# Shaping a minibinder against a Nonomuraea cyclase

The starting design was an 85-residue helical minibinder with no reliably modelled seat on its target, a cyclase from Nonomuraea. Every structure and change in binding here came from computation, not from laboratory measurement.

Target: MQRTLIVAKMDAANADAVAALFAKSDASELPHLIGASRRTLFRFHDLYFHLVEAGEDITDGLYKARSTELYKELNTGLSEFISPYDPNWREPKDAMATPFYHWEA

Starting binder: SLKEIYEELKKYKDPEELIEAALKYVDPILAEGEEELAEEVARLAVEVYVENTGGKYLYEIMNFYFDLFGKVDDLREKYRALRAQ

Modelled complex:
């Protein structure tokens, strides 16, 4: 199981609007195209946490999906609400948390 | 030089024109097999995009990044395939 955690900023008042965008997108073919198995969104104050779980690294799936109307529609809708945590963001990994401990039963 | 490429790329405010300008550099670099250098040029274009837009919207920057790097990847695979012949 591969986990990707995106960290960004979001006004907490926008959480319902963001959830609705993902709910619409997740009802489509897009999560299948990307290879995402599970998505959980968390907020804490003005922070946005987006956990994606997949069987494999989702990078290739994201590249395949990037030109689709489904992906563009989702990202365009999200752009009103989500801003980078790091103002020096230059690539996707700059928004991704680094794992530093893992445990399984 | 990467500095000269960066200064040239800064002239392009329209995202589609910026991608086209970056690819004009990336194409011959990849044709020579310089894959790491091609990625550095693409990263300069993302830096220009972020400077042009102020970097305000995460998913807008991601759309630009993946559109550009997808095209770089297509060119890379094209030249890898040509060398395998």
């Amino acid at each position: 199981m591969q986990r990707t955690l995106i960290v960004a900023k979001m006004d907490a008042a926008n959480a319902d609007a963001v959830a609705a965008l993902f709910a619409k997108s997740d009802a489509s073919e897009l999560p299948h195209l990307i290879g995402a198995s599970r998505r959980t969104l968390f907020r804490f104050h003005d922070l946005y946490f987006h956990l994606v779980e997949a069987g494999e690294d989702i990078t290739d799936g994201l590249y395949k999906a990037r030109s689709t109307e489904l992906y563009k529609e989702l990202n365009t809708g999200l752009s009103e609400f989500i801003s980078p945590y790091d103002p020096n963001w230059r690539e996707p990994k700059d928004a991704m948390a680094t794992p530093f401990y893992h445990w399984e039963a | 030089s990467l500095k000269e490429i960066y200064e040239e790329l800064k002239k392009y405010k329209d995202p589609e024109e910026l991608i086209e300008a970056a690819l004009k550099y990336v194409d011959p670099i990849l044709a020579e097999g310089e894959e790491e250098l091609a990625e550095e040029v693409a990263r300069l274009a993302v830096e220009v995009y972020v400077e042009n837009t102020g970097g305000k919207y995460l998913y807008e920057i991601m759309n630009f990044y993946f559109d550009l790097f997808g095209k770089v990847d297509d060119l890379r695979e094209k030249y890898r395939a040509l060398r395998a012949q």

## 1. I61N

Swapping in I61N gave a far stronger predicted binder, which became the current lead. The binder now had a definite pose, with Asn61, in its fourth helix, against the target's Trp89. A small polar side chain may suit this spot better than branched isoleucine, though that contact hardly explains so large a gain.

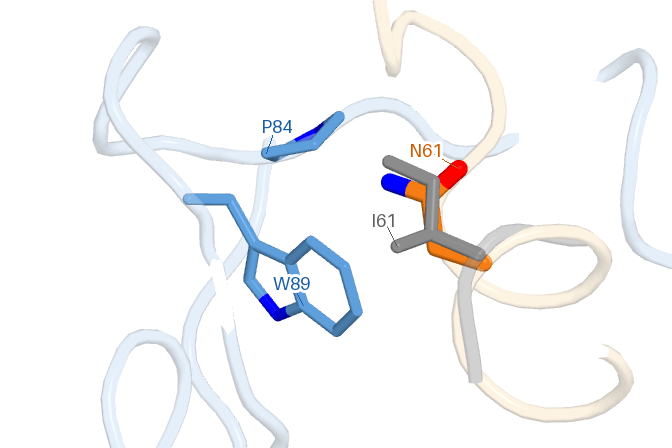
I61N beside the target's Pro84 and Trp89, with the old side chain gray, the new one orange and target residues blue. These views use one predicted model apiece and draw its polar contacts as dashes; a bond that most other predictions lack is treated as absent in the text.

## 2. R43K

With R43K, the predicted hold was essentially unchanged, and the lead stayed. In the third helix, Arg43 had formed a salt bridge with the target's Glu91, whereas lysine found no lasting partner. That bridge was apparently dispensable.

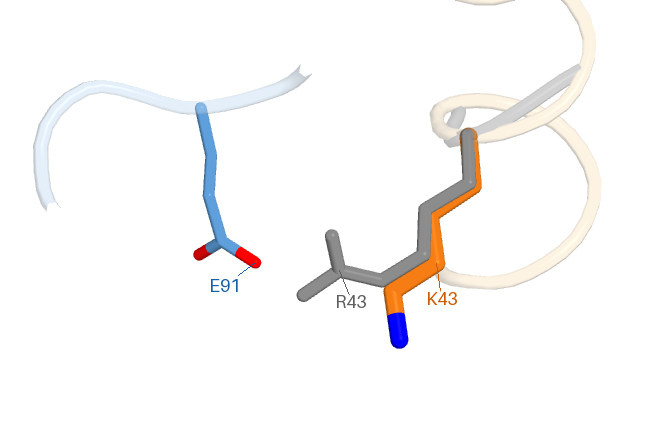
R43K and the target's Glu91.

## 3. E47V, E60D, F69D

The E47V, E60D, F69D variant was expected to bind more weakly than the lead. Valine could not keep Glu47's salt bridge to the target's Arg90. Asp60 hydrogen-bonded to target Ser79 instead of Thr76, and Asp69 paired with target Arg66, which the binder's Asp74 released. The new pairings seemingly did not repay the losses.

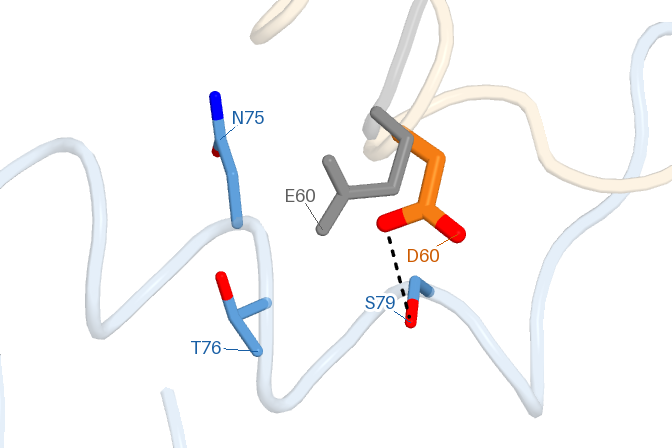
E60D with the target's Asn75, Thr76 and Ser79.

## 4. Y65A, F66Q

Swapping in Y65A and F66Q left a far weaker predicted binder, without a dependable pose. Tyr65 had lain against the target's Trp89, Glu91 and Pro92, and Phe66 against its Leu62, Tyr63 and Pro92. Removing both rings probably stripped the cover from a largely hydrophobic patch.

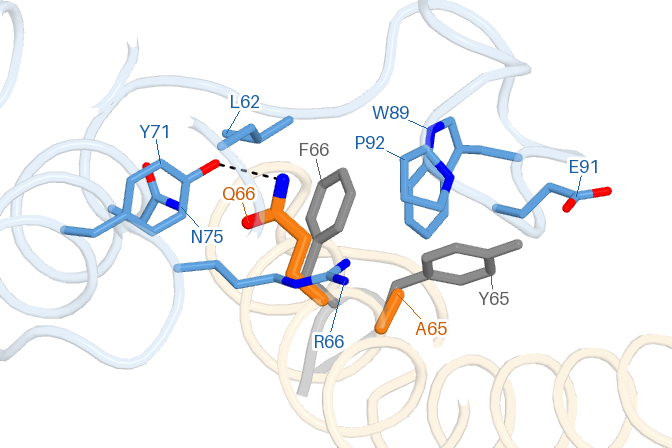
F66Q and Y65A with target residues including Leu62, Trp89 and Pro92.

## 5. E60M, N61F, D67L

With E60M, N61F and D67L, the modelled hold loosened sharply. Met60 gave up the hydrogen bond to target Thr76, and Leu67 remained peripheral. Phe61 spread across the target's Trp89, Arg90 and Glu91, while the binder's Tyr65 lost Trp89, so the added ring may have displaced a useful one.

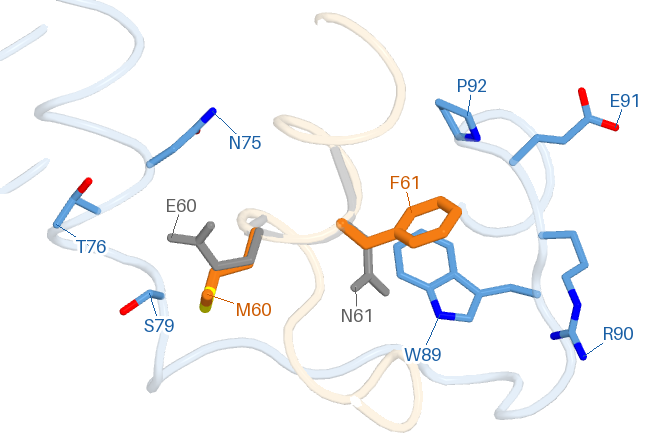
N61F and E60M with target residues including Ser79, Trp89 and Arg90.

## 6. R43V, E47L

The R43V, E47L variant showed weaker predicted binding. The salt bridges to the target's Glu91 and Arg90 both vanished, and Leu47 only grazed Arg90. Since the first bridge had proved expendable, losing the acid at 47 was the likelier cause.

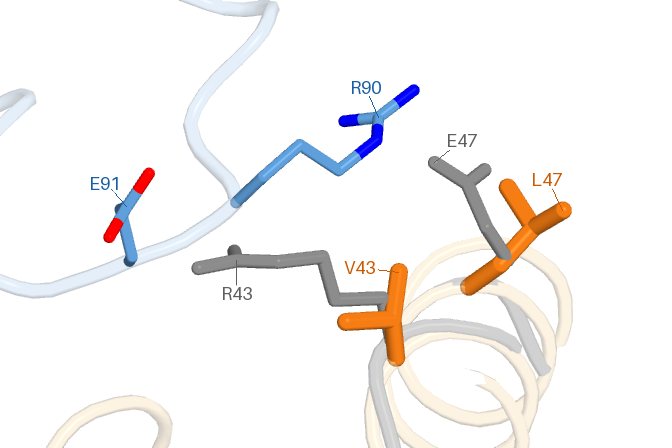
E47L and R43V with the target's Arg90 and Glu91.

## 7. V50Q, F66M, F69L

Swapping in V50Q, F66M and F69L weakened predicted binding greatly. Gln50 traded contact with target Arg90 for a hydrogen bond to Trp89's backbone, while Met66 lost the target's Pro92 and Leu69 lost its Tyr63. Flat rings may cover this surface better than aliphatic chains.

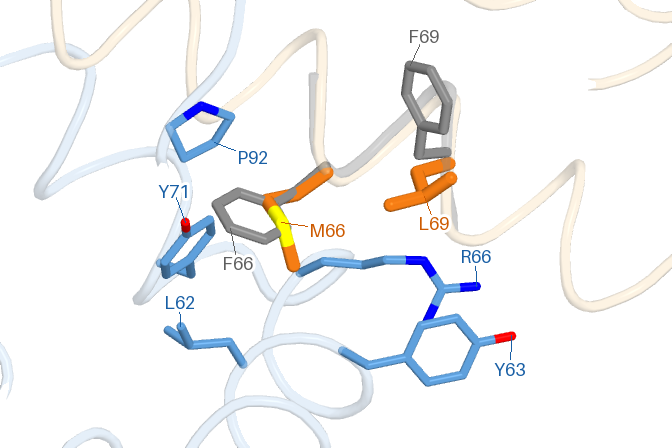
F66M and F69L with target residues including Leu62, Tyr63 and Pro92.

## 8. E47D, N63M

With E47D and N63M, the predicted hold tightened, and this design became the current lead. The shorter Asp47 kept the salt bridge to target Arg90. Met63 gave up a hydrogen bond to target Asn75 but lay against both that residue and Tyr71. The extra nonpolar contact plausibly helped, though neither change was tested alone.

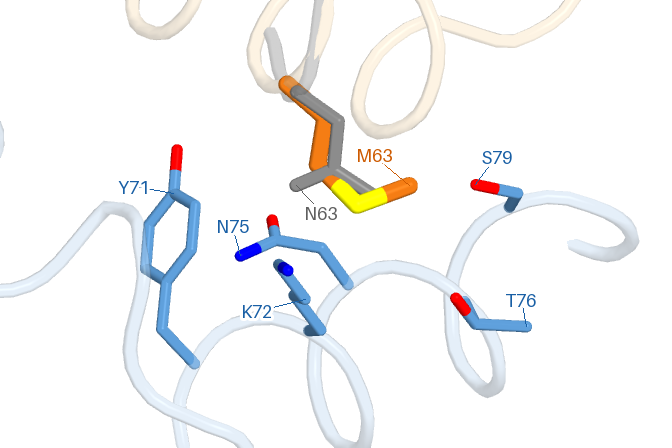
N63M with target residues including Tyr71, Lys72 and Asn75.

## 9. Y59H, M63I, Y65D

The Y59H, M63I, Y65D variant was expected to bind far more weakly, and its placement became uncertain. Tyr59 had hydrogen-bonded to the target's strand residues Tyr48 and His50 while nestling against Asn75, Leu78 and Ile82. Shorter histidine probably could not do both, but Met63's contacts and Tyr65's ring were at stake too.

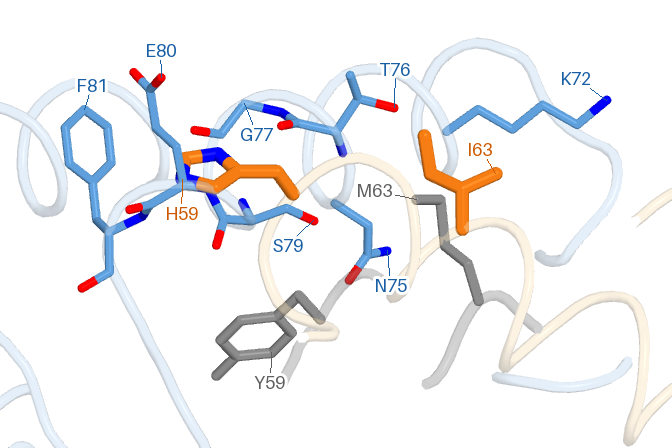
Y59H and M63I laid onto the earlier design's pose, with target residues including Asn75 and Ser79.

## 10. Y59H, Y65K, F66Y

Swapping in Y59H, Y65K and F66Y made a far weaker predicted binder with no trustworthy pose. Two well-connected tyrosines were replaced, and position 66 brought a hydroxyl to the patch around target Leu62 and Pro92. Any of these could have mattered.

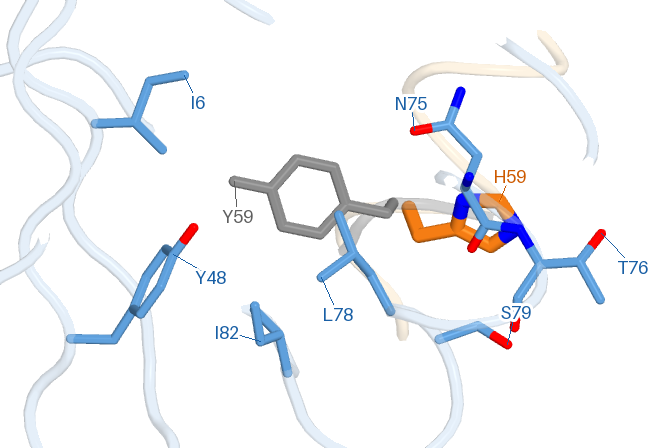
Y59H with target residues including Tyr48, Leu78 and Ile82.

## 11. K56H, L58M, F66M

With K56H, L58M and F66M, the modelled hold loosened drastically and the pose became unreliable. Loop residue Lys56 had only skimmed the target, but Leu58 had fitted among its Ile82, Ser83, Pro84, Trp89 and Ala95. Flexible methionines may have matched neither leucine's compact shape nor Phe66's flat face.

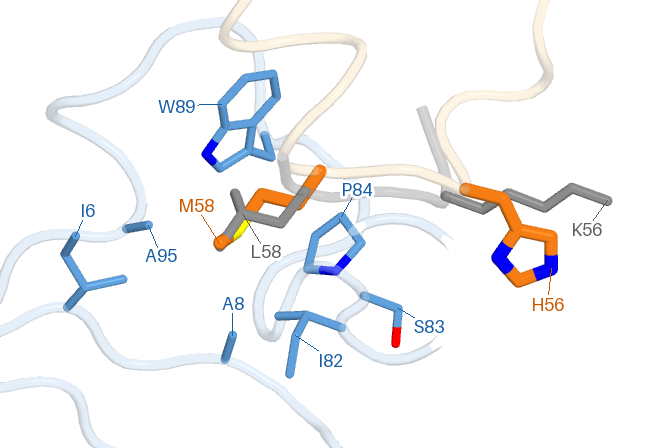
L58M and K56H with target residues including Ile82, Pro84 and Trp89.

## 12. K56W, Y65A

The K56W, Y65A variant showed far weaker predicted binding and no settled placement. Given Lys56's marginal contact, suspicion fell on removing Tyr65's ring from the target's Trp89 and Pro92, although the bulky tryptophan could also have interfered.

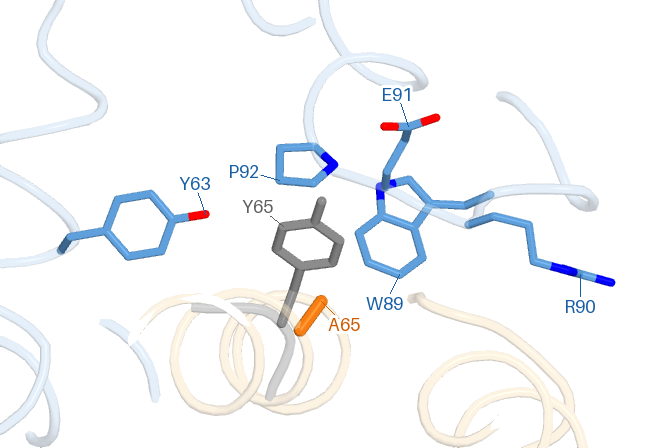
Y65A laid onto the earlier design's pose, with target residues including Trp89, Glu91 and Pro92.

## 13. K56A, D67E, F69W

Swapping in K56A, D67E and F69W left predicted binding level with the lead, which was retained. Ala56 brushed the target as lysine had, and Trp69 kept a ring against target Tyr63. The longer Glu67 reached a salt bridge with target Arg66, while the binder's Arg43 lost its own. These peripheral positions appeared tolerant.

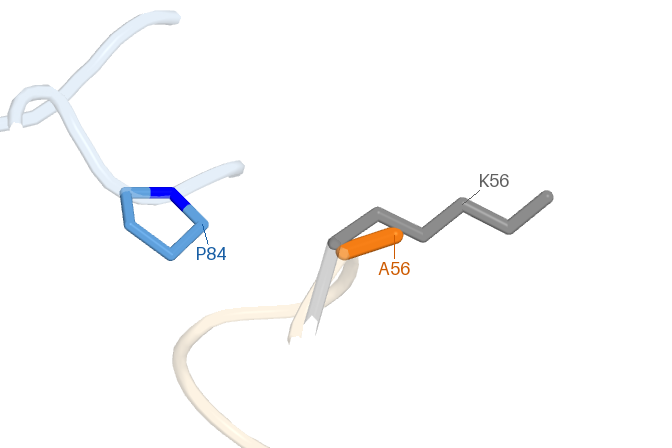
K56A beside the target's Pro84.

## 14. G55F

With G55F, the predicted hold loosened. Loop residue Gly55 had lightly touched target Pro84, whereas phenylalanine rested on Pro87. The added contact did not explain the decline; perhaps the binder's loop needed a backbone shape that glycine adopts more easily.

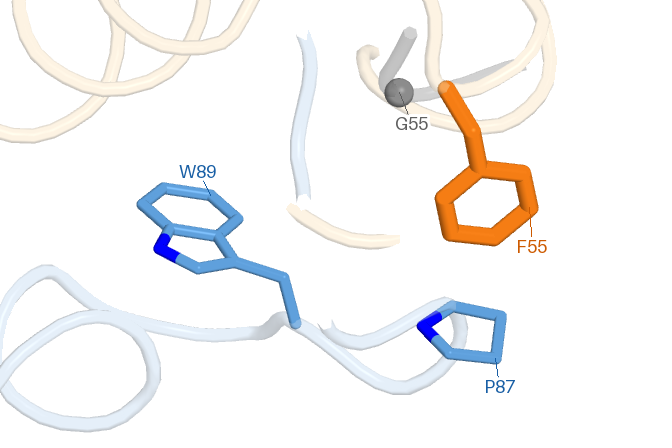
G55F with the target's Pro87 and Trp89.

## 15. Y57L, Y65V

The Y57L, Y65V variant was expected to bind far more weakly and could not be placed with confidence. Tyr57 had rested on the target's Ser79 and Glu80. Valine, though hydrophobic, probably lacked Tyr65's reach across target Trp89 and Pro92, but either lost ring could have contributed.

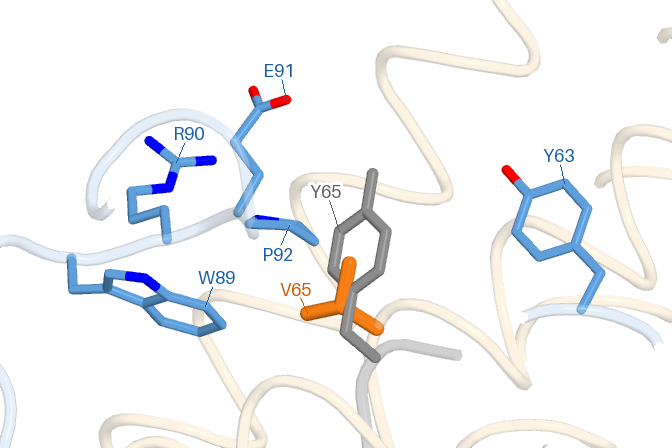
Y65V with target residues including Trp89, Glu91 and Pro92.

## 16. G55Y, Y57N, E60S

Swapping in G55Y, Y57N and E60S gave a weaker predicted binder. All three new residues made only glancing contact. Tyr57's hold on target Ser79 and Glu80 went, as did the backbone hydrogen bond from position 60 to Ser79. Replacing Gly55 may again have cost something.

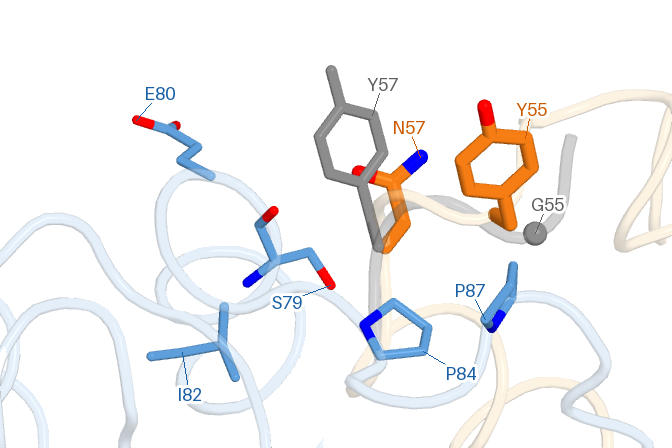
Y57N and G55Y with target residues including Ser79, Glu80 and Pro84.

## 17. V50W, Y59F, E60D

With V50W, Y59F and E60D, the modelled hold loosened greatly. Phe59 kept tyrosine's packing but could not hydrogen-bond to target Tyr48 and His50, suggesting that the hydroxyl mattered. However, Asp60 also drew away from target Ser79, and bulky Trp50 added contacts around Trp89 and Arg90, so the cause was not isolated.

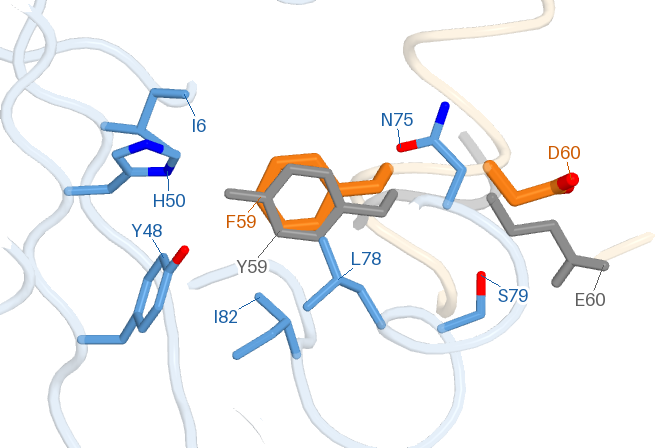
Y59F and E60D with target residues including Tyr48, His50 and Ser79.

## 18. K56M, Y59P

The K56M, Y59P variant showed far weaker predicted binding, in a shifted pose. Pro59 lay against the target's Glu80, Phe81 and Ser83, away from tyrosine's hydrogen-bond partners. Met56 gained contacts with target Pro84, Pro87 and Trp89, which apparently could not replace that anchor.

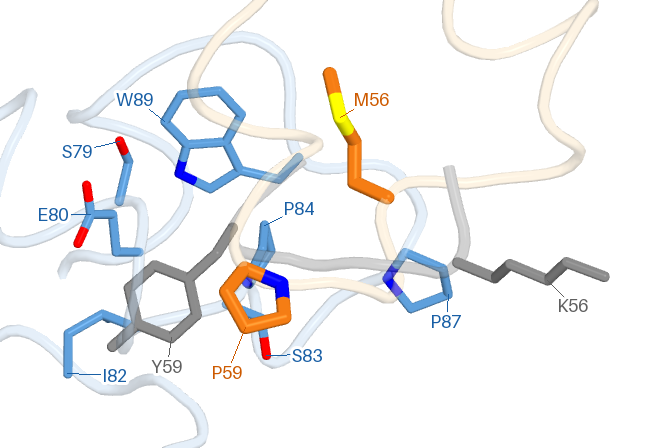
Y59P and K56M, with the old binder laid onto the new pose, near target residues including Ile82, Pro84 and Trp89.

## 19. R43K, L44A, E60M

Swapping in R43K, L44A and E60M produced a stronger predicted binder and a new lead. Lys43 dropped the bridge to target Glu91, and position 44 made no lasting target contact before or after. Met60 lay against target Ser79 in place of a backbone hydrogen bond, while the binder's Met63 gained Lys72. Better packing along this target helix may have helped, though E60M had also appeared in design 5 and was never tested alone.

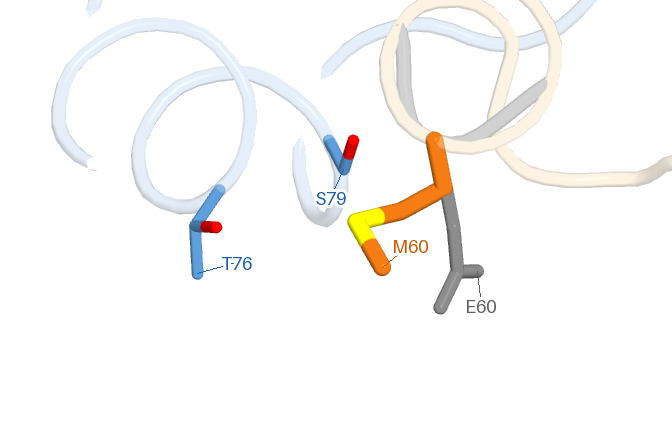
E60M with the target's Thr76 and Ser79.

## What this target wants

Design 19 was the best overall, carrying R43K, L44A, E47D, E60M, I61N and N63M. Its modelled interface was confident and its predicted binding far stronger than the start's.

Final binder: SLKEIYEELKKYKDPEELIEAALKYVDPILAEGEEELAEEVAKAAVDVYVENTGGKYLYMNMMFYFDLFGKVDDLREKYRALRAQ

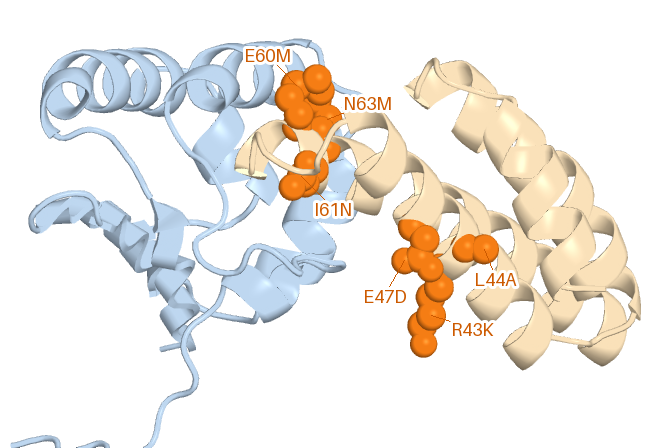
The final complex, with the target pale blue, the binder pale orange and side chains that differ from the start as orange spheres.

The predictions favored an interface carried by the binder's fourth helix: Leu58 tucked between target Ile82 and Trp89, Tyr59 offering its hydroxyl to Tyr48 and His50, and the rings of Tyr65 and Phe66 flanking Pro92. Every design that altered one of these fared far worse, though always with other changes alongside. Asparagine at 61, against target Trp89, was the only single change predicted to strengthen binding.

Around that core, the predictions favored methionines at 60 and 63 along the target's Tyr71 to Ser79 stretch, an acid at 47 facing Arg90, valine at 50, tyrosine at 57 and an aromatic ring at 69. They argued against replacing Gly55 with a bulky residue, and against trading the central rings for extra contacts or salt bridges at the edges.